Side-chain changes in a minibinder against a DUF3090 family protein

The binder covers a surface of the target, a DUF3090 family protein from Chloroflexota, made up of a helical face, a neighbouring strand, and part of a second helix with nearby loops. All structures and binding effects described here come from computation, not from experiment.

Target sequence: MNNYYVRNIENIECVSIGSPGNRTFFLSLTNFNKVQEETRNESKIKIWLEKEQLVSLYLLLKSPEETQDKIEDNFIENFGVFNLEVKGTDFSLDSDSKTCKLIFLSEEINEENILIKIYIYLDKLQAENLGDKIIKVCESGRKKCPLCHLPKNLDGTCDGSPCFKKNGHINLN

Starting binder, 70 residues: QSIFRFRFRRGGFYLFDENGNLIFSGPMKPVDDEEIDEIYEELKEKMPESEAEKFIDFLRKYRKVYDSIQ

In silico complex, binder last:
Amino acid sequence: MNNYYVRNIENIECVSIGSPGNRTFFLSLTNFNKVQEETRNESKIKIWLEKEQLVSLYLLLKSPEETQDKIEDNFIENFGVFNLEVKGTDFSLDSDSKTCKLIFLSEEINEENILIKIYIYLDKLQAENLGDKIIKVCESGRKKCPLCHLPKNLDGTCDGSPCFKKNGHINLN
Amino acid sequence: QSIFRFRFRRGGFYLFDENGNLIFSGPMKPVDDEEIDEIYEELKEKMPESEAEKFIDFLRKYRKVYDSIQ
């Protein structure tokens, strides 16, 4: 199993490809492990995940379980610029007061049975922002309200507002 | 110590203790209230009630979010 460590990451994106009902998703990490004088490098990781995995990851990022032990960064001397494309199979998240350590167990996309473990160190703001990006991308294929045609949110609102069509008529939903 | 370790494989949630023993596995899909009650009763035999409640809360939140993005 090959271990890769990611720190000082600049860009984290969640990307969907395809049409509603047939979307595929990946996390895109770029421009990481920069040394002090670098402004940019060619580092890149794609982690393919299913929607079900992304919902679980969102929940972990939103409410991370804090560990009693401080998260240690033991790869300070082993910086590397690398490019990976993997299919994520397992993940977990540990956090302390400053750091979220996100761990993916994965397989290389083009060579079956090559196991890759990726350790991603995020600060709390980065973890929260990643969670927000994930759910926004997942919600973009949401079912629409039959009355007002706006996307339905988790709280029952129509795209953040009470359904304006309900106020004037019999509630059909 | 947390025993709350998620693993996500082909169609499943996996919960492991700190020693790597499998405590629970189930489909990576929302579970209804009857299933949640059954899972809770099973977990109470294997872990402290407070830890079982945390996992049940996770399953309820997962269902809510998953259903909202269909």

The binder's first strand lies against target Asp90 and Phe91. Its second helix rests on target Glu52, Val55, Ser56 and Leu59, and its C-terminal end reaches target Lys51, Cys138 and Leu154. Each variant is made from the best design so far, the baseline, and compared with it.

1. If the binder takes on F8H, S68A and I69L, its engagement with the target will likely be preserved. In the first strand, His8 keeps the packing of Phe8 on target Ser56 and Phe91, while its backbone hydrogen bond moves from target Asp90 to Phe91. Near the C-terminus, Ala68 still touches target Leu154, and Leu69 adds target Arg142 to its neighbours. The new contacts bring no net advantage, and the baseline stays.

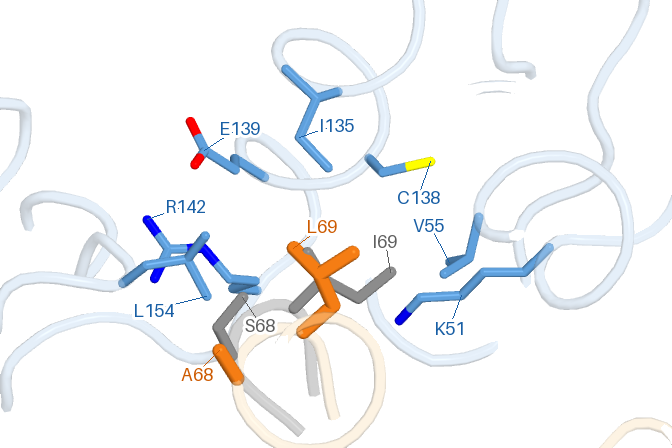
I69L and S68A near target Lys51, Cys138, Glu139 and Leu154, with old side chains gray, new ones orange and target residues blue. Dashes in these pictures mark polar contacts in a single prediction; the text counts only contacts that most of the models share.

2. The predicted affinity of the S2V, F13Y variant comes out even with the baseline. Binder position 2, in the N-terminal loop, gives up a faint contact with target Glu65, and either ring at position 13 only grazes target Ser56. Both sites seem too peripheral here to matter much, and neither change is kept.

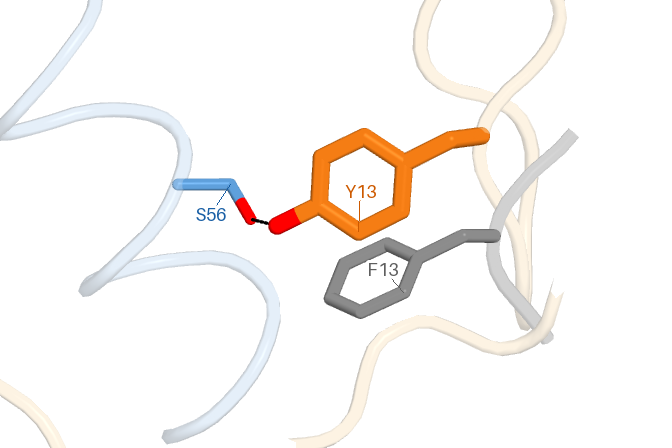
F13Y beside target Ser56.

3. With K61V and Y66M in the second helix, binding would probably be unaffected. Val61 packs on target Leu59 as the lysine does. Met66 gives up the tyrosine's hydrogen bond to target Glu52 but spreads over Lys51, Glu52 and Val55, and the binder's helix end gains backbone hydrogen bonds to target Lys143. Gains and losses appear to balance, so the baseline stands.

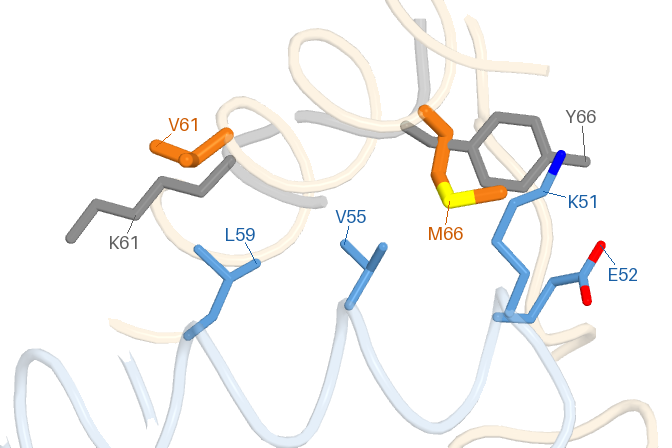
Y66M and K61V against target Lys51, Glu52, Val55 and Leu59.

4. R9K, K54Y and Y66F together weaken predicted binding and are discarded. In the baseline, binder Arg9 and Lys54 form salt bridges with target Asp90 and Glu65, and binder Tyr66 hydrogen-bonds to target Glu52. Disturbing all these polar links may be too much, but the variant cannot be placed reliably on the target, so the cause is uncertain.

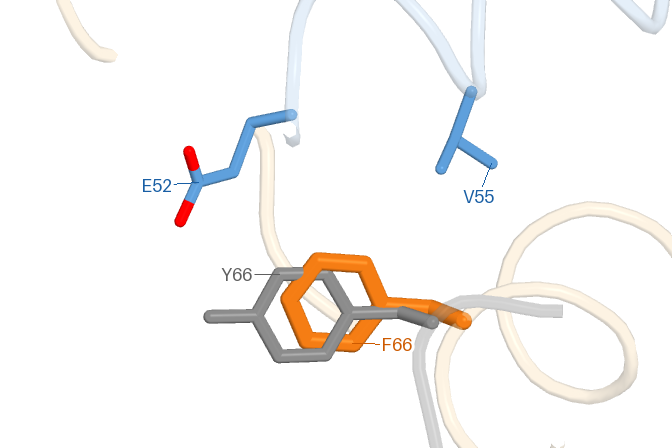
Y66F near target Glu52 and Val55.

5. If the binder takes on F8Y, Y62N and K64L, its engagement will likely be greatly impaired. No dependable bound arrangement emerges. In the baseline, binder Lys64 has no steady partner, whereas Phe8 packs on target Phe91 and Tyr62 covers target Val55, Ser56 and Leu59. Replacing that broad ring with a small, polar asparagine is a plausible cause, though not an isolated one. The baseline remains.

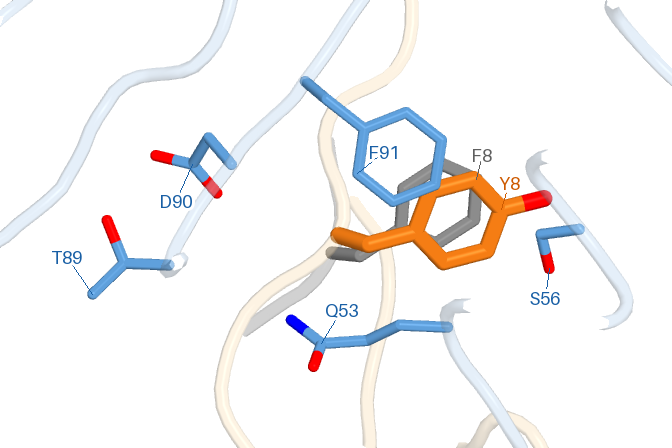
F8Y, with the variant laid onto the earlier design's pose, near target Gln53, Ser56, Asp90 and Phe91.

6. The K54P, Q70N variant comes out behind the baseline in predicted affinity and is dropped. The binder's terminal Asn70 gains a hydrogen bond to target Lys51, but Pro54 forfeits the salt bridge to target Glu65, and binder Arg9 loses its own to target Asp90. Proline, lacking an amide hydrogen, may also unsettle the second helix.

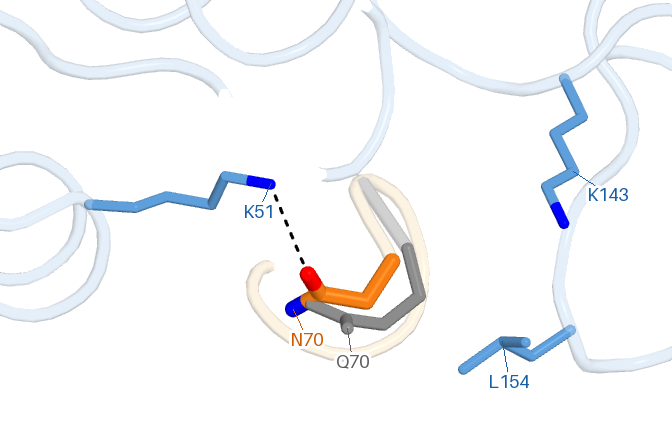
Q70N among target Lys51, Lys143 and Leu154.

7. With F8L, Y62R and Q70F, binding would probably be compromised, and the changes are set aside. The model leaves the binder's placement uncertain, so new contacts cannot be read. As in variant 5, binder positions 8 and 62 change together, and charged arginine may be a poor substitute for a ring lying on target Val55 and Leu59.

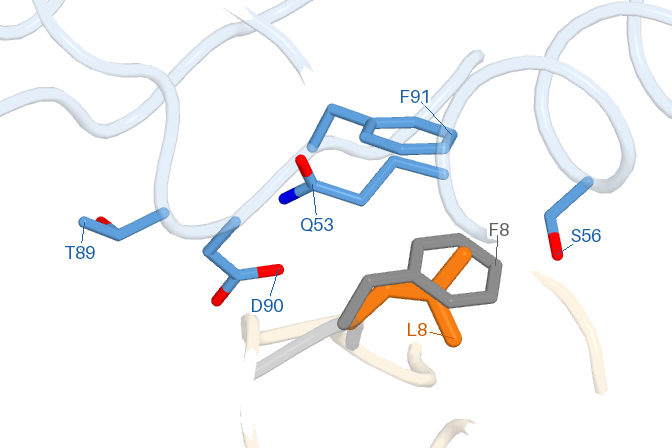
F8L near target Gln53, Ser56, Asp90 and Phe91.

8. S2V, F8V and Y66M together improve predicted binding greatly, and this variant becomes the baseline. Binder Val2 has no steady contact. Val8 packs on target Ser56 and Phe91 and pairs its backbone with Phe91. Met66 again covers target Lys51, Glu52 and Val55, while binder Asp67 and Ser68 hydrogen-bond to target Lys143 through backbone atoms. S2V and Y66M have each appeared in a neutral variant, which points toward F8V or the combination. His8 makes the same backbone bond without a gain, so valine's compact, strand-favoring shape may matter, but no variant isolates it.

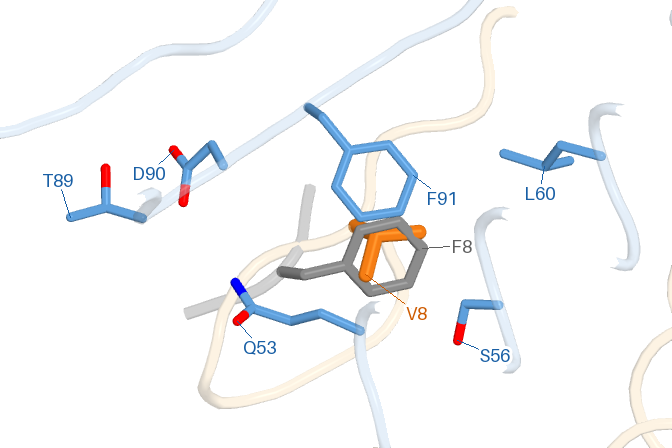
F8V beside target Ser56, Leu60, Asp90 and Phe91.

9. If the binder takes on K61T, S68G and Q70R, its engagement will likely be severely impaired. Thr61 still meets target Leu59, but the C-terminus rearranges. In the baseline, binder Gln70 packs on target Pro20 and Lys143 and makes backbone hydrogen bonds with Gly21, Arg23 and Gly141; Arg70 merely rests on target Leu154. Gly68, a flexible residue that favors helices poorly, loses the bond to target Lys143, as does binder Asp67. Loss of this anchorage plausibly explains the result. The baseline is unchanged.

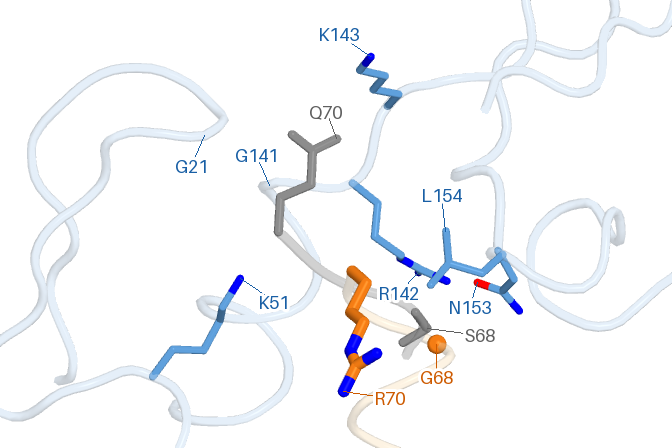
Q70R and S68G near target Gly21, Gly141, Lys143 and Leu154.

10. The predicted affinity of the R10L, S68K, Q70F variant falls behind the baseline, which is retained. In the loop after the first strand, Leu10 removes a positive charge near target Lys87 but also a backbone bond with target Thr89. Binder Lys68 gains a salt bridge to target Glu139, yet the bonds to target Lys143 vanish, Phe70 moves to target Leu154, and the binder shifts. The new ion pair apparently cannot repay these losses.

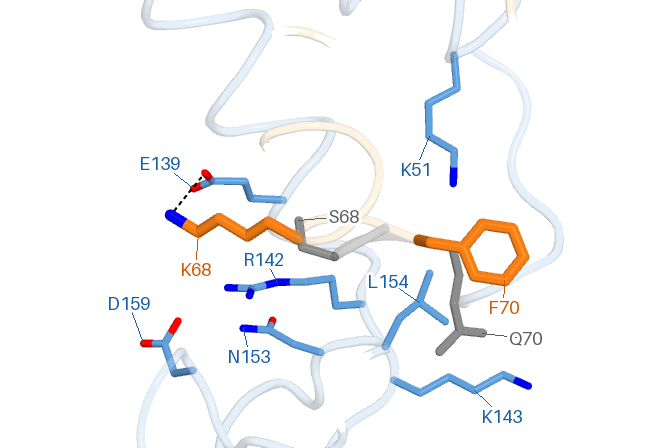
Q70F and S68K near target Glu139, Lys143 and Leu154.

11. With R7L and Y62T, binding would probably be badly compromised, so neither is adopted. Leu7, in the first strand, packs on target Asp90 and Phe91, more contact than the arginine makes. Thr62, however, only brushes the helical face where the tyrosine packs on target Glu52, Val55 and Leu59. Threonine is probably too short to cover this patch.

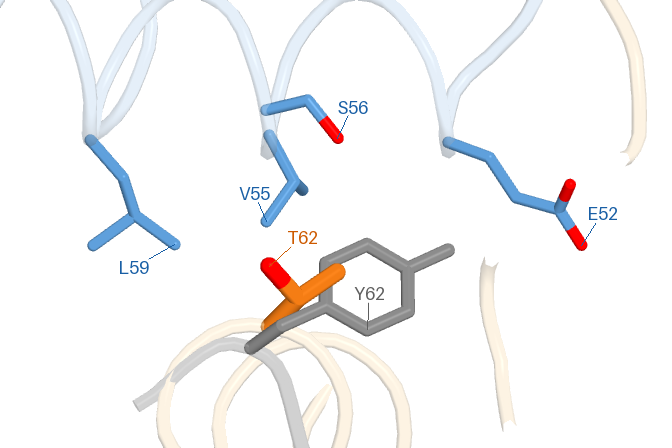
Y62T facing target Glu52, Val55, Ser56 and Leu59.

12. F13E and M28R lower predicted binding relative to the baseline and are not kept. Binder Glu13, in the second strand, grazes target Ser56 as the phenylalanine does. Loop residue Arg28 keeps the methionine's contact with target Glu52, without forming a salt bridge, and loses target Gln53. The contacts explain little, though charging two hydrophobic positions may carry a desolvation cost.

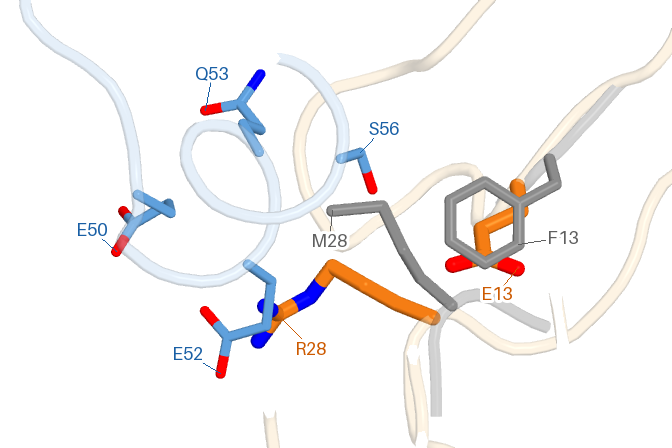
M28R and F13E near target Glu50, Glu52, Gln53 and Ser56.

13. If the binder takes on F6I and Y62F, its engagement will likely be enhanced, and this variant is the new baseline. Ile6, in the first strand, keeps the contact with target Leu60, and Phe62 keeps target Glu52, Val55 and Leu59. Binder Phe13 now packs on target Ser56, and binder Glu51 no longer sits near like-charged target Glu65. Tyr62 has lacked its hydrogen bond to target Glu52 since variant 8, so shedding the hydroxyl may suit the site, although Ile6 could equally contribute.

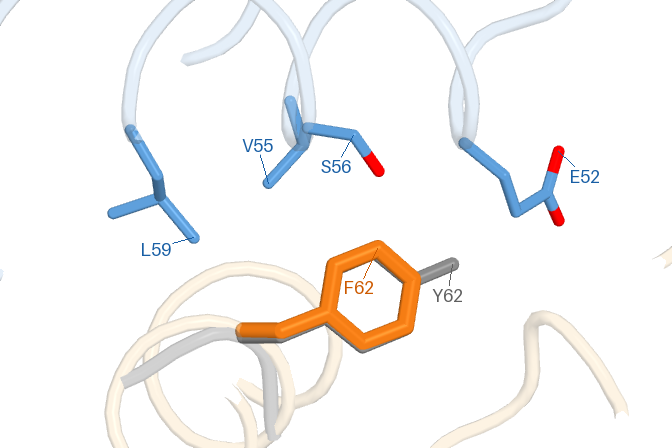
Y62F against target Glu52, Val55, Ser56 and Leu59.

14. The Q1G, S25Q variant comes out level with the baseline in predicted affinity. Neither the binder's N-terminus nor position 25, in its third strand, touches the target steadily before or after, which fits the indifference. The baseline stays.

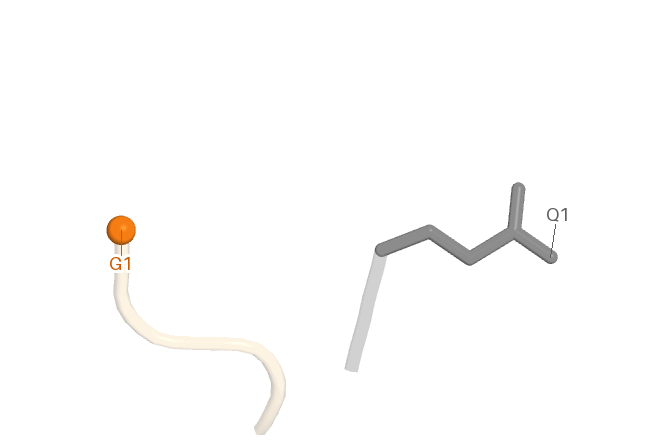
Q1G, with the old binder laid onto the new pose and no target residue close enough to draw.

15. With E51D and S68R, binding would probably suffer, and the baseline is kept. Binder position 51, in the second helix, has no steady contact either way. Arg68 forms a salt bridge with target Glu139, but binder positions 67 and 68 lose their bonds to target Lys143, and binder Gln70 leaves target Pro20. As in variant 10, reaching Glu139 coincides with a loosened helix end.

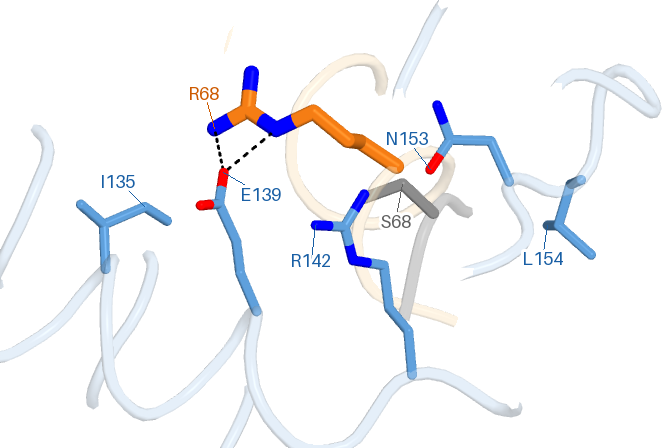
S68R near target Ile135, Glu139, Arg142 and Leu154.

16. With K54Y and V65I, both in the second helix, predicted binding holds steady. Binder Lys54 now has no stable partner, whereas Tyr54 packs on target Glu65 and hydrogen-bonds to the backbone of target Ser63. Ile65 adds target Tyr58 and Ile135 to the valine's contacts with Val55 and Leu154. More contact does not yield a better prediction, and neither change is carried forward.

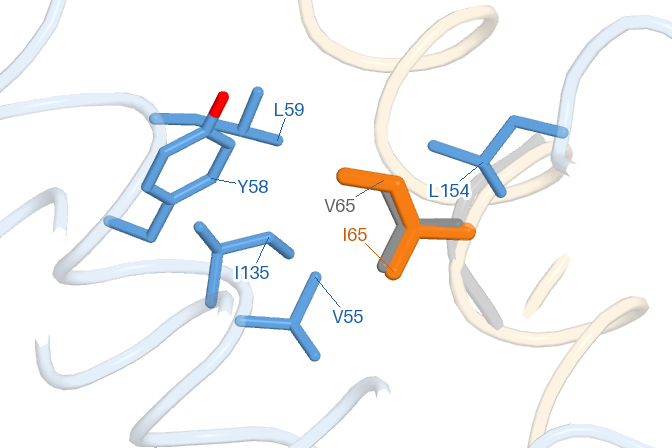
V65I among target Val55, Tyr58, Ile135 and Leu154.

17. If the binder takes on R7F and M28F, its engagement will likely be impaired, so the baseline remains. Binder Arg7 packs on target Ser92, whereas Phe7 only skims target Phe91. Phe28 keeps the methionine's partners, target Glu52 and Gln53, but binder Phe13 loses target Ser56. Rigid rings may fit these polar surroundings less well than flexible chains, although binder Arg9 does regain its salt bridge to target Asp90.

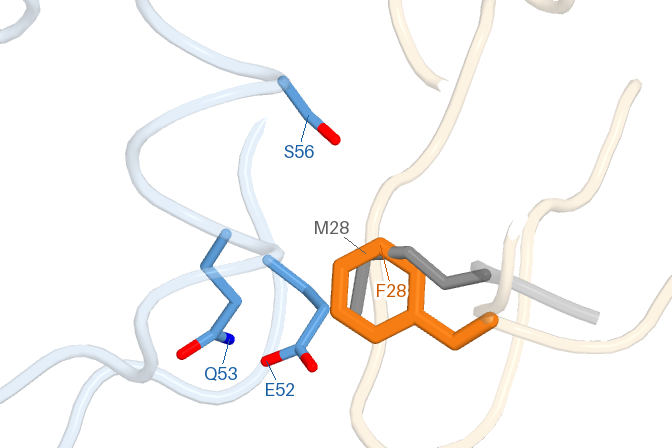
M28F beside target Glu52, Gln53 and Ser56.

18. The predicted affinity of the R10G, V65I, S68R variant comes out even, leaving the baseline in place. Binder Gly10 keeps the backbone bond to target Asp90 and adds one with Thr89, while Ile65 again reaches target Tyr58 and Ile135. This time Arg68 packs on target Leu154 and preserves the backbone bond with Lys143. Comparison with variant 15 suggests that keeping this bond matters more than the side chain's identity.

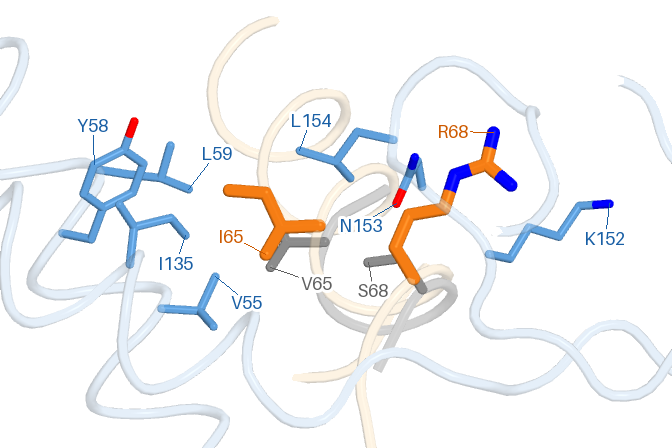
S68R and V65I near target Val55, Tyr58, Ile135 and Leu154.

The best design overall is variant 13, which carries S2V, F6I, F8V, Y62F and Y66M. It is predicted to bind far better than the starting binder, and its interface is modelled with confidence.

Final binder: QVIFRIRVRRGGFYLFDENGNLIFSGPMKPVDDEEIDEIYEELKEKMPESEAEKFIDFLRKFRKVMDSIQ

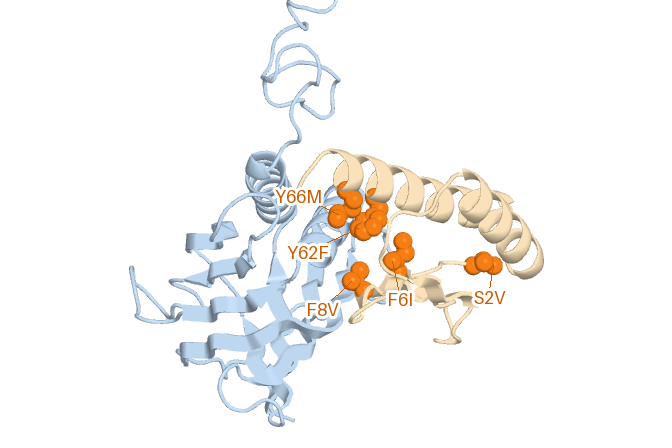
The final complex, with the target pale blue, the binder pale orange and side chains that differ from the start as orange spheres.

On the target's helical face, from Lys51 to Leu60, the predictions favor hydrophobic cover from binder Phe58, Phe62, Val65 and Met66. Position 62 appears to need an aromatic ring, since every variant with asparagine, arginine or threonine there fares worse, though always alongside other changes. Position 65 accepts valine or isoleucine.

Along the target's strand, they favor branched hydrophobic residues at binder positions 6 and 8, with Val8 pairing its backbone with target Phe91. Binder Arg5, Arg7 and Arg9 meet target Asp94, Ser92 and Asp90, respectively. Variants replacing Arg7 or the nearby loop residue Met28 all fall behind.

At the C-terminus, they favor backbone hydrogen bonds from binder positions 67 and 68 to target Lys143, with binder Gln70 settled against target Pro20, Gly21 and Gly141. The predictions weigh against replacing Gln70, trading this anchorage for a salt bridge to target Glu139, or placing proline or glycine in the binder's second helix.